A site that mixes exposed hydrocarbon with polar groups poses a double problem: a binder has to cover the greasy surface while replacing the water it strips from the polar atoms. This site, on a GCN5-related N-acetyltransferase from Lactobacillales, set a tryptophan and several aliphatic side chains beside acids, amides and a loop. The structures and effects described here are unverified computed predictions, not measurements.

Target sequence: MKISGTTYLETNRLFLRPLSVADAPQMFENWASDADSTHFLTWEPHNNLEDVWDNIKIRENKYLLDNFYDWGIVIKGTNTLIGTITVVHQDNRIKMFEIGYVIGKSWWGKGYLPEALDYIVNYLFHATDVRRIEAKCDIRNQQSKKVLEKCGFTFEGILRQRSYSNAGMSDSCMYSILRNESIKPLLEK

Starting minibinder, 66 residues: MEDEEPPTAEDLKEFSKAYKEFFKEMEKKRNPDNPSKNLEAYLKGEKKLLEKFMKKLKKKRKKKRQ

A model of the two together, with the target as the first chain:
């Protein structure tokens, strides 16, 4: 399986799918307008639906690309949209993806983000020739550190004064996972 | 671009209200034993809701220009 992009994926408890502008009300309510949920993100909380709509519209045009990877995280059964996982940078010279993610505060601590991220990382290694997937998180973001550790990422070090977020300038923790470390079957769960 | 006028904040408040009502109706109809069918029905209804909204927006914009 070598053709990818943002394809429809399914885990035990989640659907992972492209966003549409119809998702704007849930995105706004469930994380994009919430200061706590966006605290360590590089973009400000959206104070209005118009900004959320525009944000999603930009993504909609990108889903046609075979190299755009941006999933909404949806809880099975309720169809509640709780967050996103995105490949935010790619470096084809070293076959590297950088991922970013957000999950609304109401769904923290329930294992949803590790479940989605583990599946997406495994998918990316099977569907592409990527060799290294990395994530940076603010040194103060303990929840993000726990997610990355649960998903088998290796801590590589601290990047001093590397990140600017809603929490201000900060050091970043660099984590990575390599292709040869991801030996799980795509449908292990 | 001139051809791509975004919805206003007021338009989106109306959409959000209609969406919440739609979501409540889908919650009443869901079958917890068949989440894929629930999602399929949800996405189909969501698409119809969005199409209705965009039609209404076009009419409103044409009326305003006349």
């Amino acid at each position: 399986m070598k053709i990818s992009g943002t394809t429809y994926l399914e885990t035990n408890r989640l659907f992972l799918r492209p966003l549409s502008v119809a998702d704007a009300p849930q995105m706004f309510e469930n994380w994009a307008s919430d200061a706590d949920s966006t605290h360590f993100l590089t973009w400000e909380p959206h104070n209005n639906l118009e900004d959320v709509w525009d944000n999603i519209k930009i993504r909609e045009n990108k889903y046609l690309l075979d190299n755009f990877y941006d999933w909404g995280i949806v809880i099975k059964g309720t169809n509640t949209l709780i967050g996103t996982i995105t490949v935010v940078h790619q470096d084809n010279r070293i076959k590297m993806f950088e991922i970013g993610y957000v999950i609304g505060k109401s769904w923290w601590g329930k294992g949803y983000l590790p479940e989605a991220l583990d599946y997406i990382v495994n998918y990316l290694f099977h569907a592409t020739d990527v060799r290294r997937i990395e994530a940076k998180c603010d040194i103060r973001n303990q929840q993000s550190k726990k997610v990355l550790e649960k998903c088998g990422f290796t801590f590589e070090g601290i990047l001093r004064q590397r990140s600017y977020s809603n929490a201000g300038m900060s050091d970043s923790c660099m984590y990575s996972i390599l292709r040869n470390e991801s030996i799980k079957p795509l449908l292990e769960k | 671009m001139e051809d791509e006028e975004p919805p206003t904040a007021e338009d989106l408040k109306e959409f959000s209200k209609a969406y919440k009502e739609f979501f409540k109706e889908m919650e009443k109809k869901r079958n917890p034993d068949n989440p894929s069918k629930n999602l399929e029905a949800y996405l189909k209804g969501e698409k119809k809701l969005l199409e209705k909204f965009m039609k209404k927006l076009k009419k409103k914009r044409k009326k305003k220009r006349q």

The binder laid two helices across the site. Its P7, L12, F15, L50, F53 and M54 gathered around target W53, its Y19 and Y42 hydrogen-bonded to target Q26, and its R30 reached the target loop at G77. Each variant was built on the best design so far, called the reference, and compared with it.

The first variant, P7R/S16W, replaced a loop proline resting on target W53 and a first-helix serine against target P25. When the pair was introduced, predicted binding declined sharply. No reliable bound arrangement emerged. Both new side chains were much larger, so crowding was plausible, but neither edit could be blamed alone.

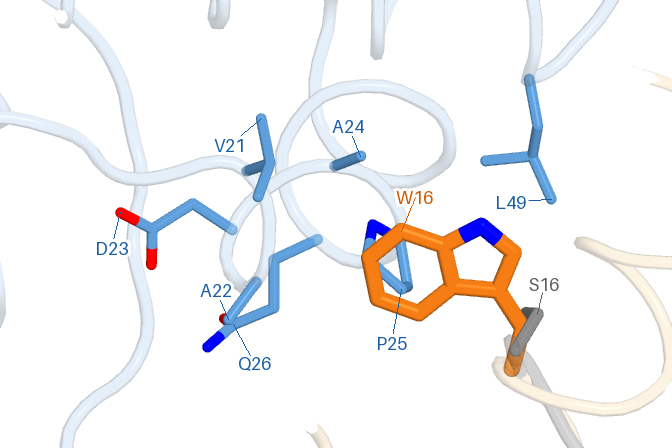
S16W overlaid on the earlier pose near target P25, Q26 and L49, with the old side chain gray, the new one orange and target residues blue. These views use one predicted model apiece and draw its polar contacts as dashes; the discussion ignores those that don't recur across predictions.

P7I/A9R changed the same proline along with A9, a first-helix residue grazing target E50. The computed binding outlook was strongly negative, and the binder's placement became uncertain. Both variants lacking P7 fared badly, hinting that its rigid ring suited target W53, though each carried a second edit.

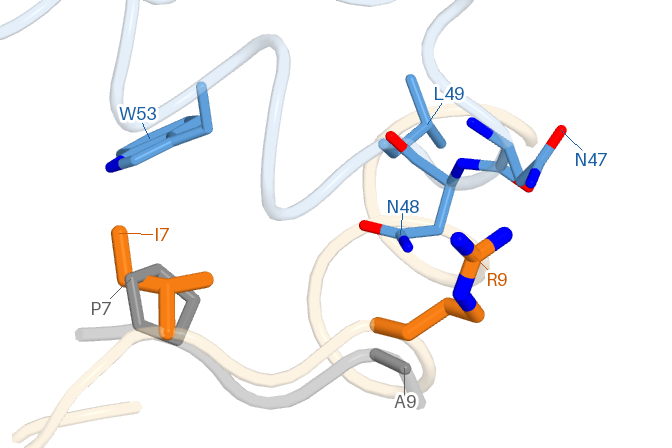
P7I/A9R overlaid on the earlier pose near target N47, N48, L49 and W53.

L39N exchanged a second-helix leucine lying against target F15 for a similarly sized amide. It was flagged as a predicted affinity gain and became the reference. N39 kept that packing and hydrogen-bonded to target N79, while binder R30 gained a bond to the backbone of target T78. Asparagine probably suited this border between aromatic and polar surface.

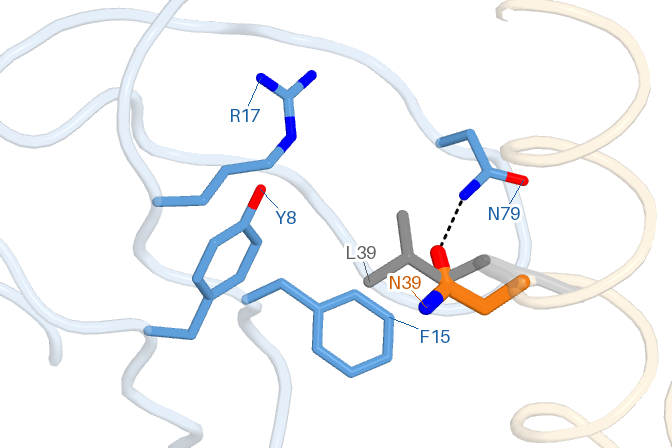
L39N beside target Y8, F15, R17 and N79.

A9V enlarged an alanine that now packed against target E50 and hydrogen-bonded to it through the binder backbone. The edit was predicted to weaken binding greatly. Valine only brushed E50, and the bond was gone, suggesting that its branched side chain prevented a close approach.

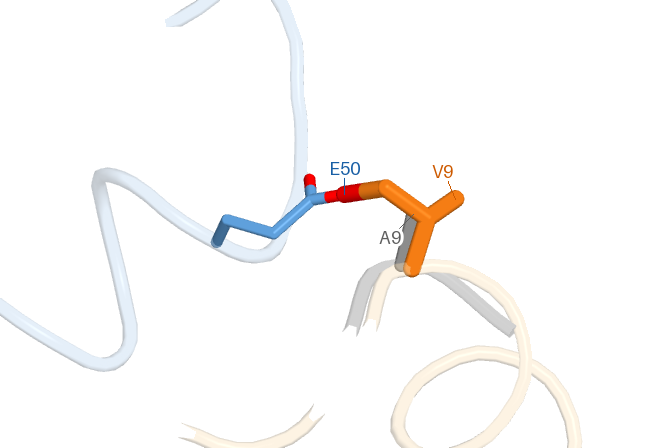
A9V beside target E50.

N39M/Y42R altered two second-helix neighbors of target N79: N39 also touched target F15, and Y42 bonded to target Q26. The modelled interface was far worse than that of the reference, with no dependable geometry. Losing both original hydrogen bonds could explain this, but the edits' shares were unresolved.

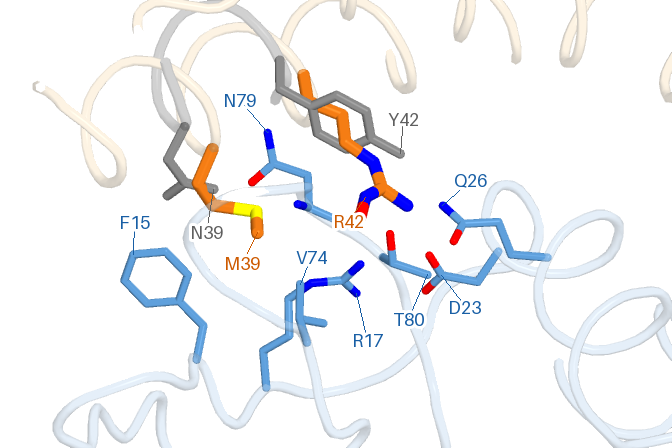
N39M/Y42R among target F15, R17, D23, Q26 and N79.

R30L replaced the loop arginine that lay against target G77 and T78 and hydrogen-bonded to their backbone. With leucine in place, predicted binding fell steeply, and the binder could not be positioned reliably. Exposed backbone carbonyls favor hydrogen-bond donors, so leucine's lack of a side-chain donor was a likely cause.

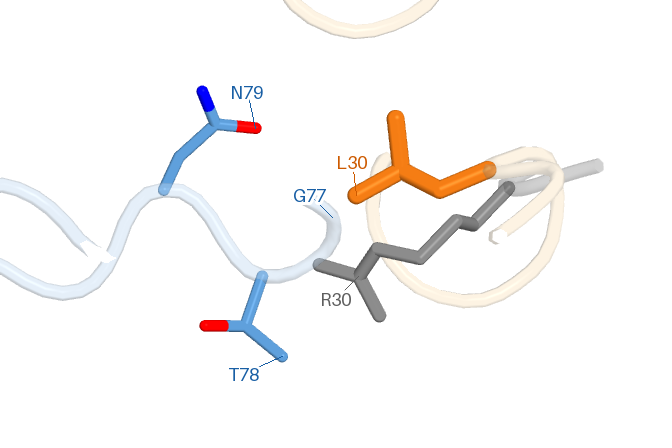
R30L overlaid on the earlier pose beside target G77, T78 and N79.

Y19Q/R30H changed that arginine together with the first-helix tyrosine that covered target P25 and bonded to target Q26. The predicted outlook for binding was negative. H30 retained packing and a backbone bond at target G77 only, and Q19 bonded instead to the backbone of target A22. Binder F15 also lost target W53, and binder Y42 its bond to Q26, so the pair may have loosened the wider interface.

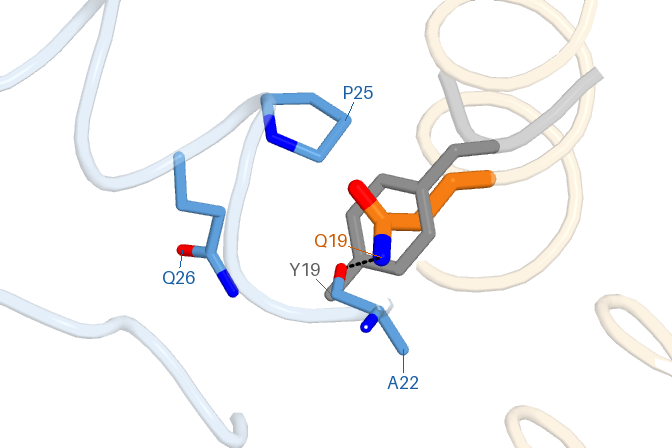
Y19Q beside target A22, P25 and Q26.

N39K put a long, charged side chain where asparagine met target F15 and N79. It registered as a large predicted affinity loss. Lysine still touched target F15 and added packing and a hydrogen bond with target Y8, but the N79 bond disappeared, as did that between binder R30 and target T78. Which partner position 39 bonded to apparently mattered.

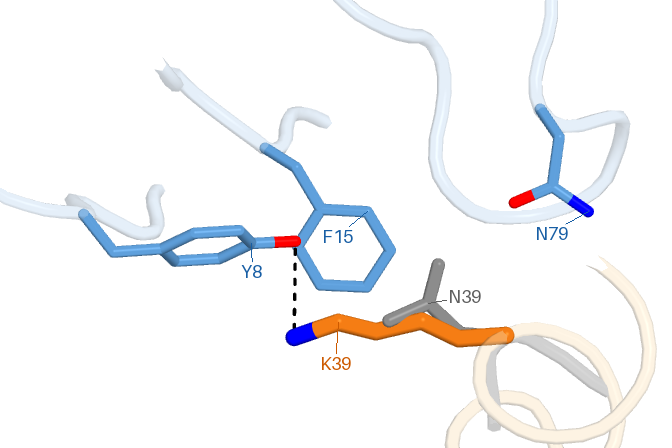
N39K beside target Y8, F15 and N79.

L12Q/L50I edited a leucine on each helix: L12 contacted target L49, E50 and W53, and L50 contacted target V21. The pair was predicted to weaken binding severely and gave no trustworthy complex. An amide in the hydrophobic cluster may have been costly to bury, though isoleucine's different branching could also have contributed.

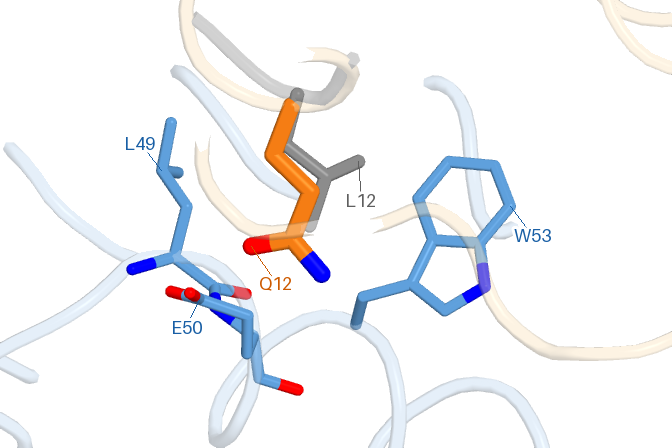
L12Q overlaid on the earlier pose beside target L49, E50 and W53.

F15W enlarged the binder's first-helix ring seated among target A22, P25 and W53. The computed interface was much poorer than the reference's, and its arrangement was uncertain. A space that fitted a phenyl ring was probably too tight for an indole.

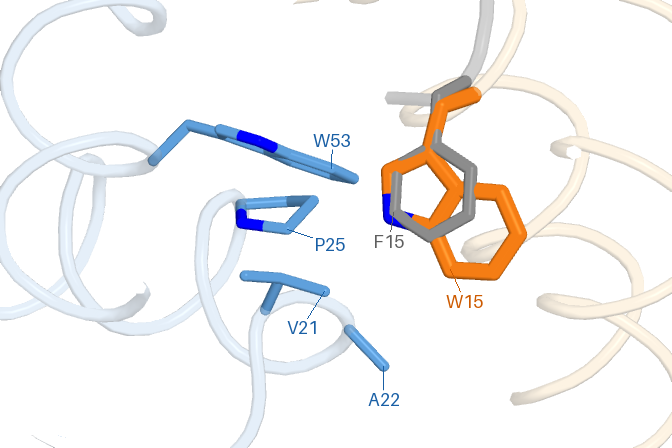
Binder F15W among target V21, A22, P25 and W53.

L12Y/F23Y placed tyrosines at two first-helix positions, one against target L49, E50 and W53, the other against target N79. When both were introduced, expected binding dropped far below the reference. Without a credible pose, contacts could not explain the loss. Together with L12Q/L50I, it hinted that position 12 preferred leucine, although neither variant isolated that position.

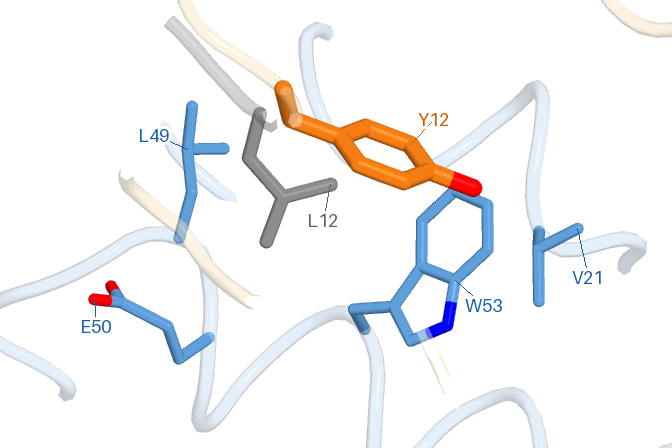
L12Y overlaid on the earlier pose near target V21, L49, E50 and W53.

F23L swapped the ring touching target N79 for a smaller aliphatic group. The modelled binding outlook was unfavorable. Leucine made no lasting target contact, binder F15 lost target W53, and binder R30 lost its bond to target T78. Position 23 seemed to need more reach than leucine offered.

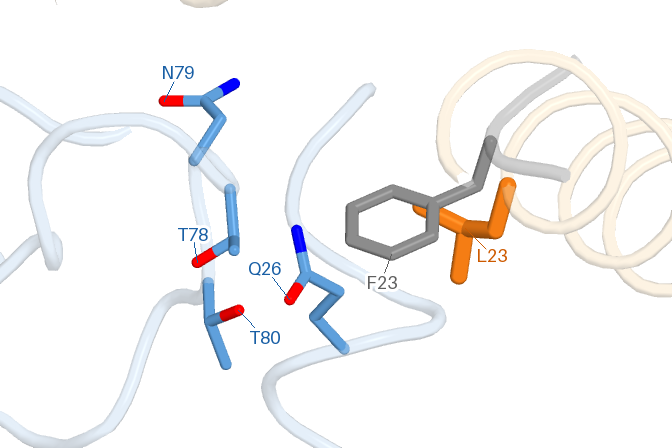
F23L near target Q26, T78, N79 and T80.

E46Q/R65K changed two second-helix residues: E46 rested on target A22 near the like charge of target D23, while R65 had no persistent target partner. The pair was marked as a predicted gain in affinity and joined L39N in the reference. Q46 kept the A22 contact and hydrogen-bonded to D23, and K65 stayed unengaged. Binder L43 gained packing on target R17, although binder R30 lost its bond to target T78. Turning repulsion into a hydrogen bond was the likeliest explanation, but E46Q was never tested alone.

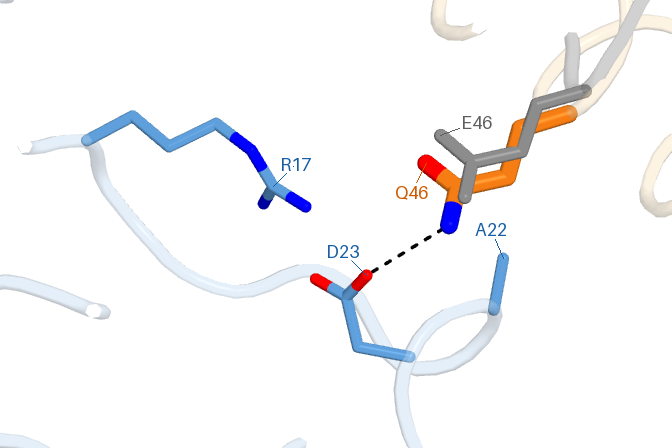
E46Q beside target R17, A22 and D23.

S16V/S36H replaced a serine on each helix, the first skimming target P25 and L49, the second target E10 and F15. The edits were predicted to weaken binding substantially, leaving no well-defined placement. As with A9V, light contact may have meant little spare room, though either edit could have been responsible.

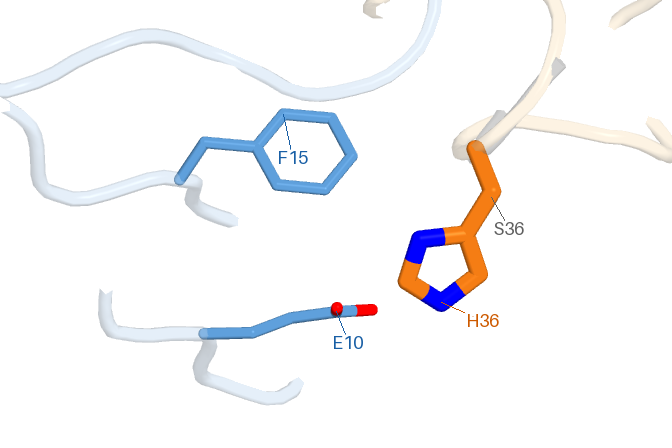
S36H overlaid on the earlier pose beside target E10 and F15.

L50W enlarged the second-helix leucine, by then nestled against target V21, A22 and W53. The predicted interface fell far short of the reference's, and new contacts could not be assigned with confidence. The indole probably overfilled a closely packed cluster.

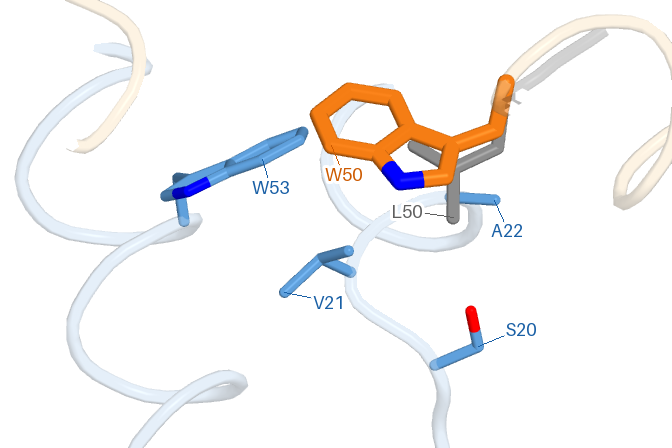
L50W overlaid on the earlier pose near target S20, V21, A22 and W53.

F23R replaced the first-helix phenylalanine, which now lay against target Q26 and N79. When it was introduced, predicted binding improved, and the edit was kept. Arginine preserved the Q26 packing and hydrogen-bonded to target T80 and to the backbone of target T78 and N79. It plausibly supplied both the reach that leucine lacked and the donors that phenylalanine lacked.

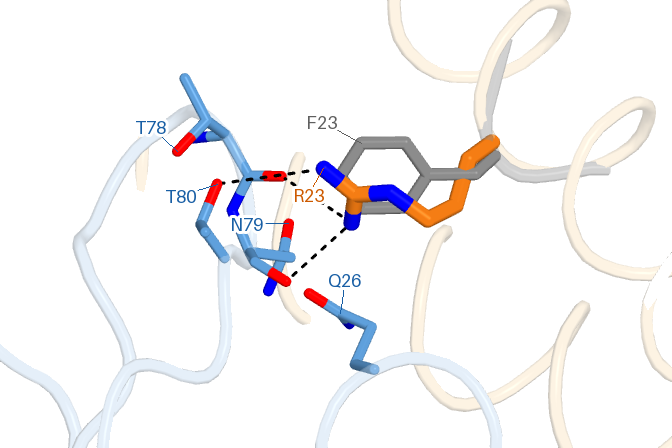
F23R beside target Q26, T78, N79 and T80.

The best design overall carried F23R/L39N/E46Q/R65K. It was predicted to bind far better than the start, with a confidently modelled interface.

Final sequence: MEDEEPPTAEDLKEFSKAYKEFRKEMEKKRNPDNPSKNNEAYLKGQKKLLEKFMKKLKKKRKKKKQ

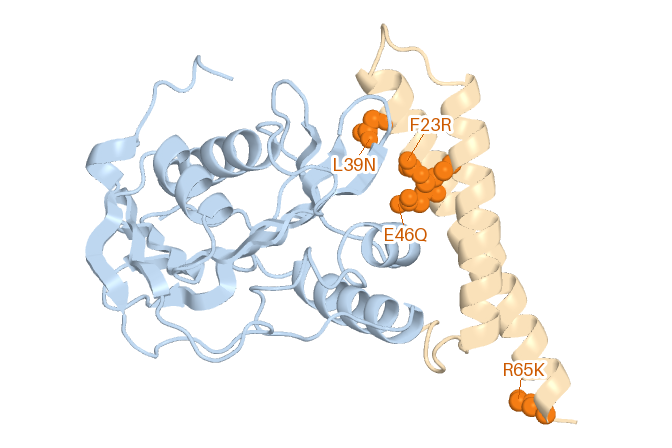
The whole final complex, with the target pale blue, the binder pale orange and side chains that differ from the start as orange spheres.

The predictions favored a snug hydrophobic cluster, with binder P7, L12, L50, F53 and M54 around target W53 and binder F15 over target A22 and P25. Small residues at binder positions 9 and 16 flanked it, and the best design retained Y19 and Y42 as hydrogen-bond partners for target Q26. On the polar side, they favored a long donor at binder position 23 for target T78 to T80, a short amide at 39 for target N79, arginine at 30 beside target G77, and probably a neutral amide instead of an acid at 46, next to target D23. They argued against tryptophan at binder position 15 or 50, valine at 9, lysine at 39, and leucine at 23 or 30. In short, they rewarded preserving the hydrophobic fit while matching nearby polar groups with partners of suitable length and charge.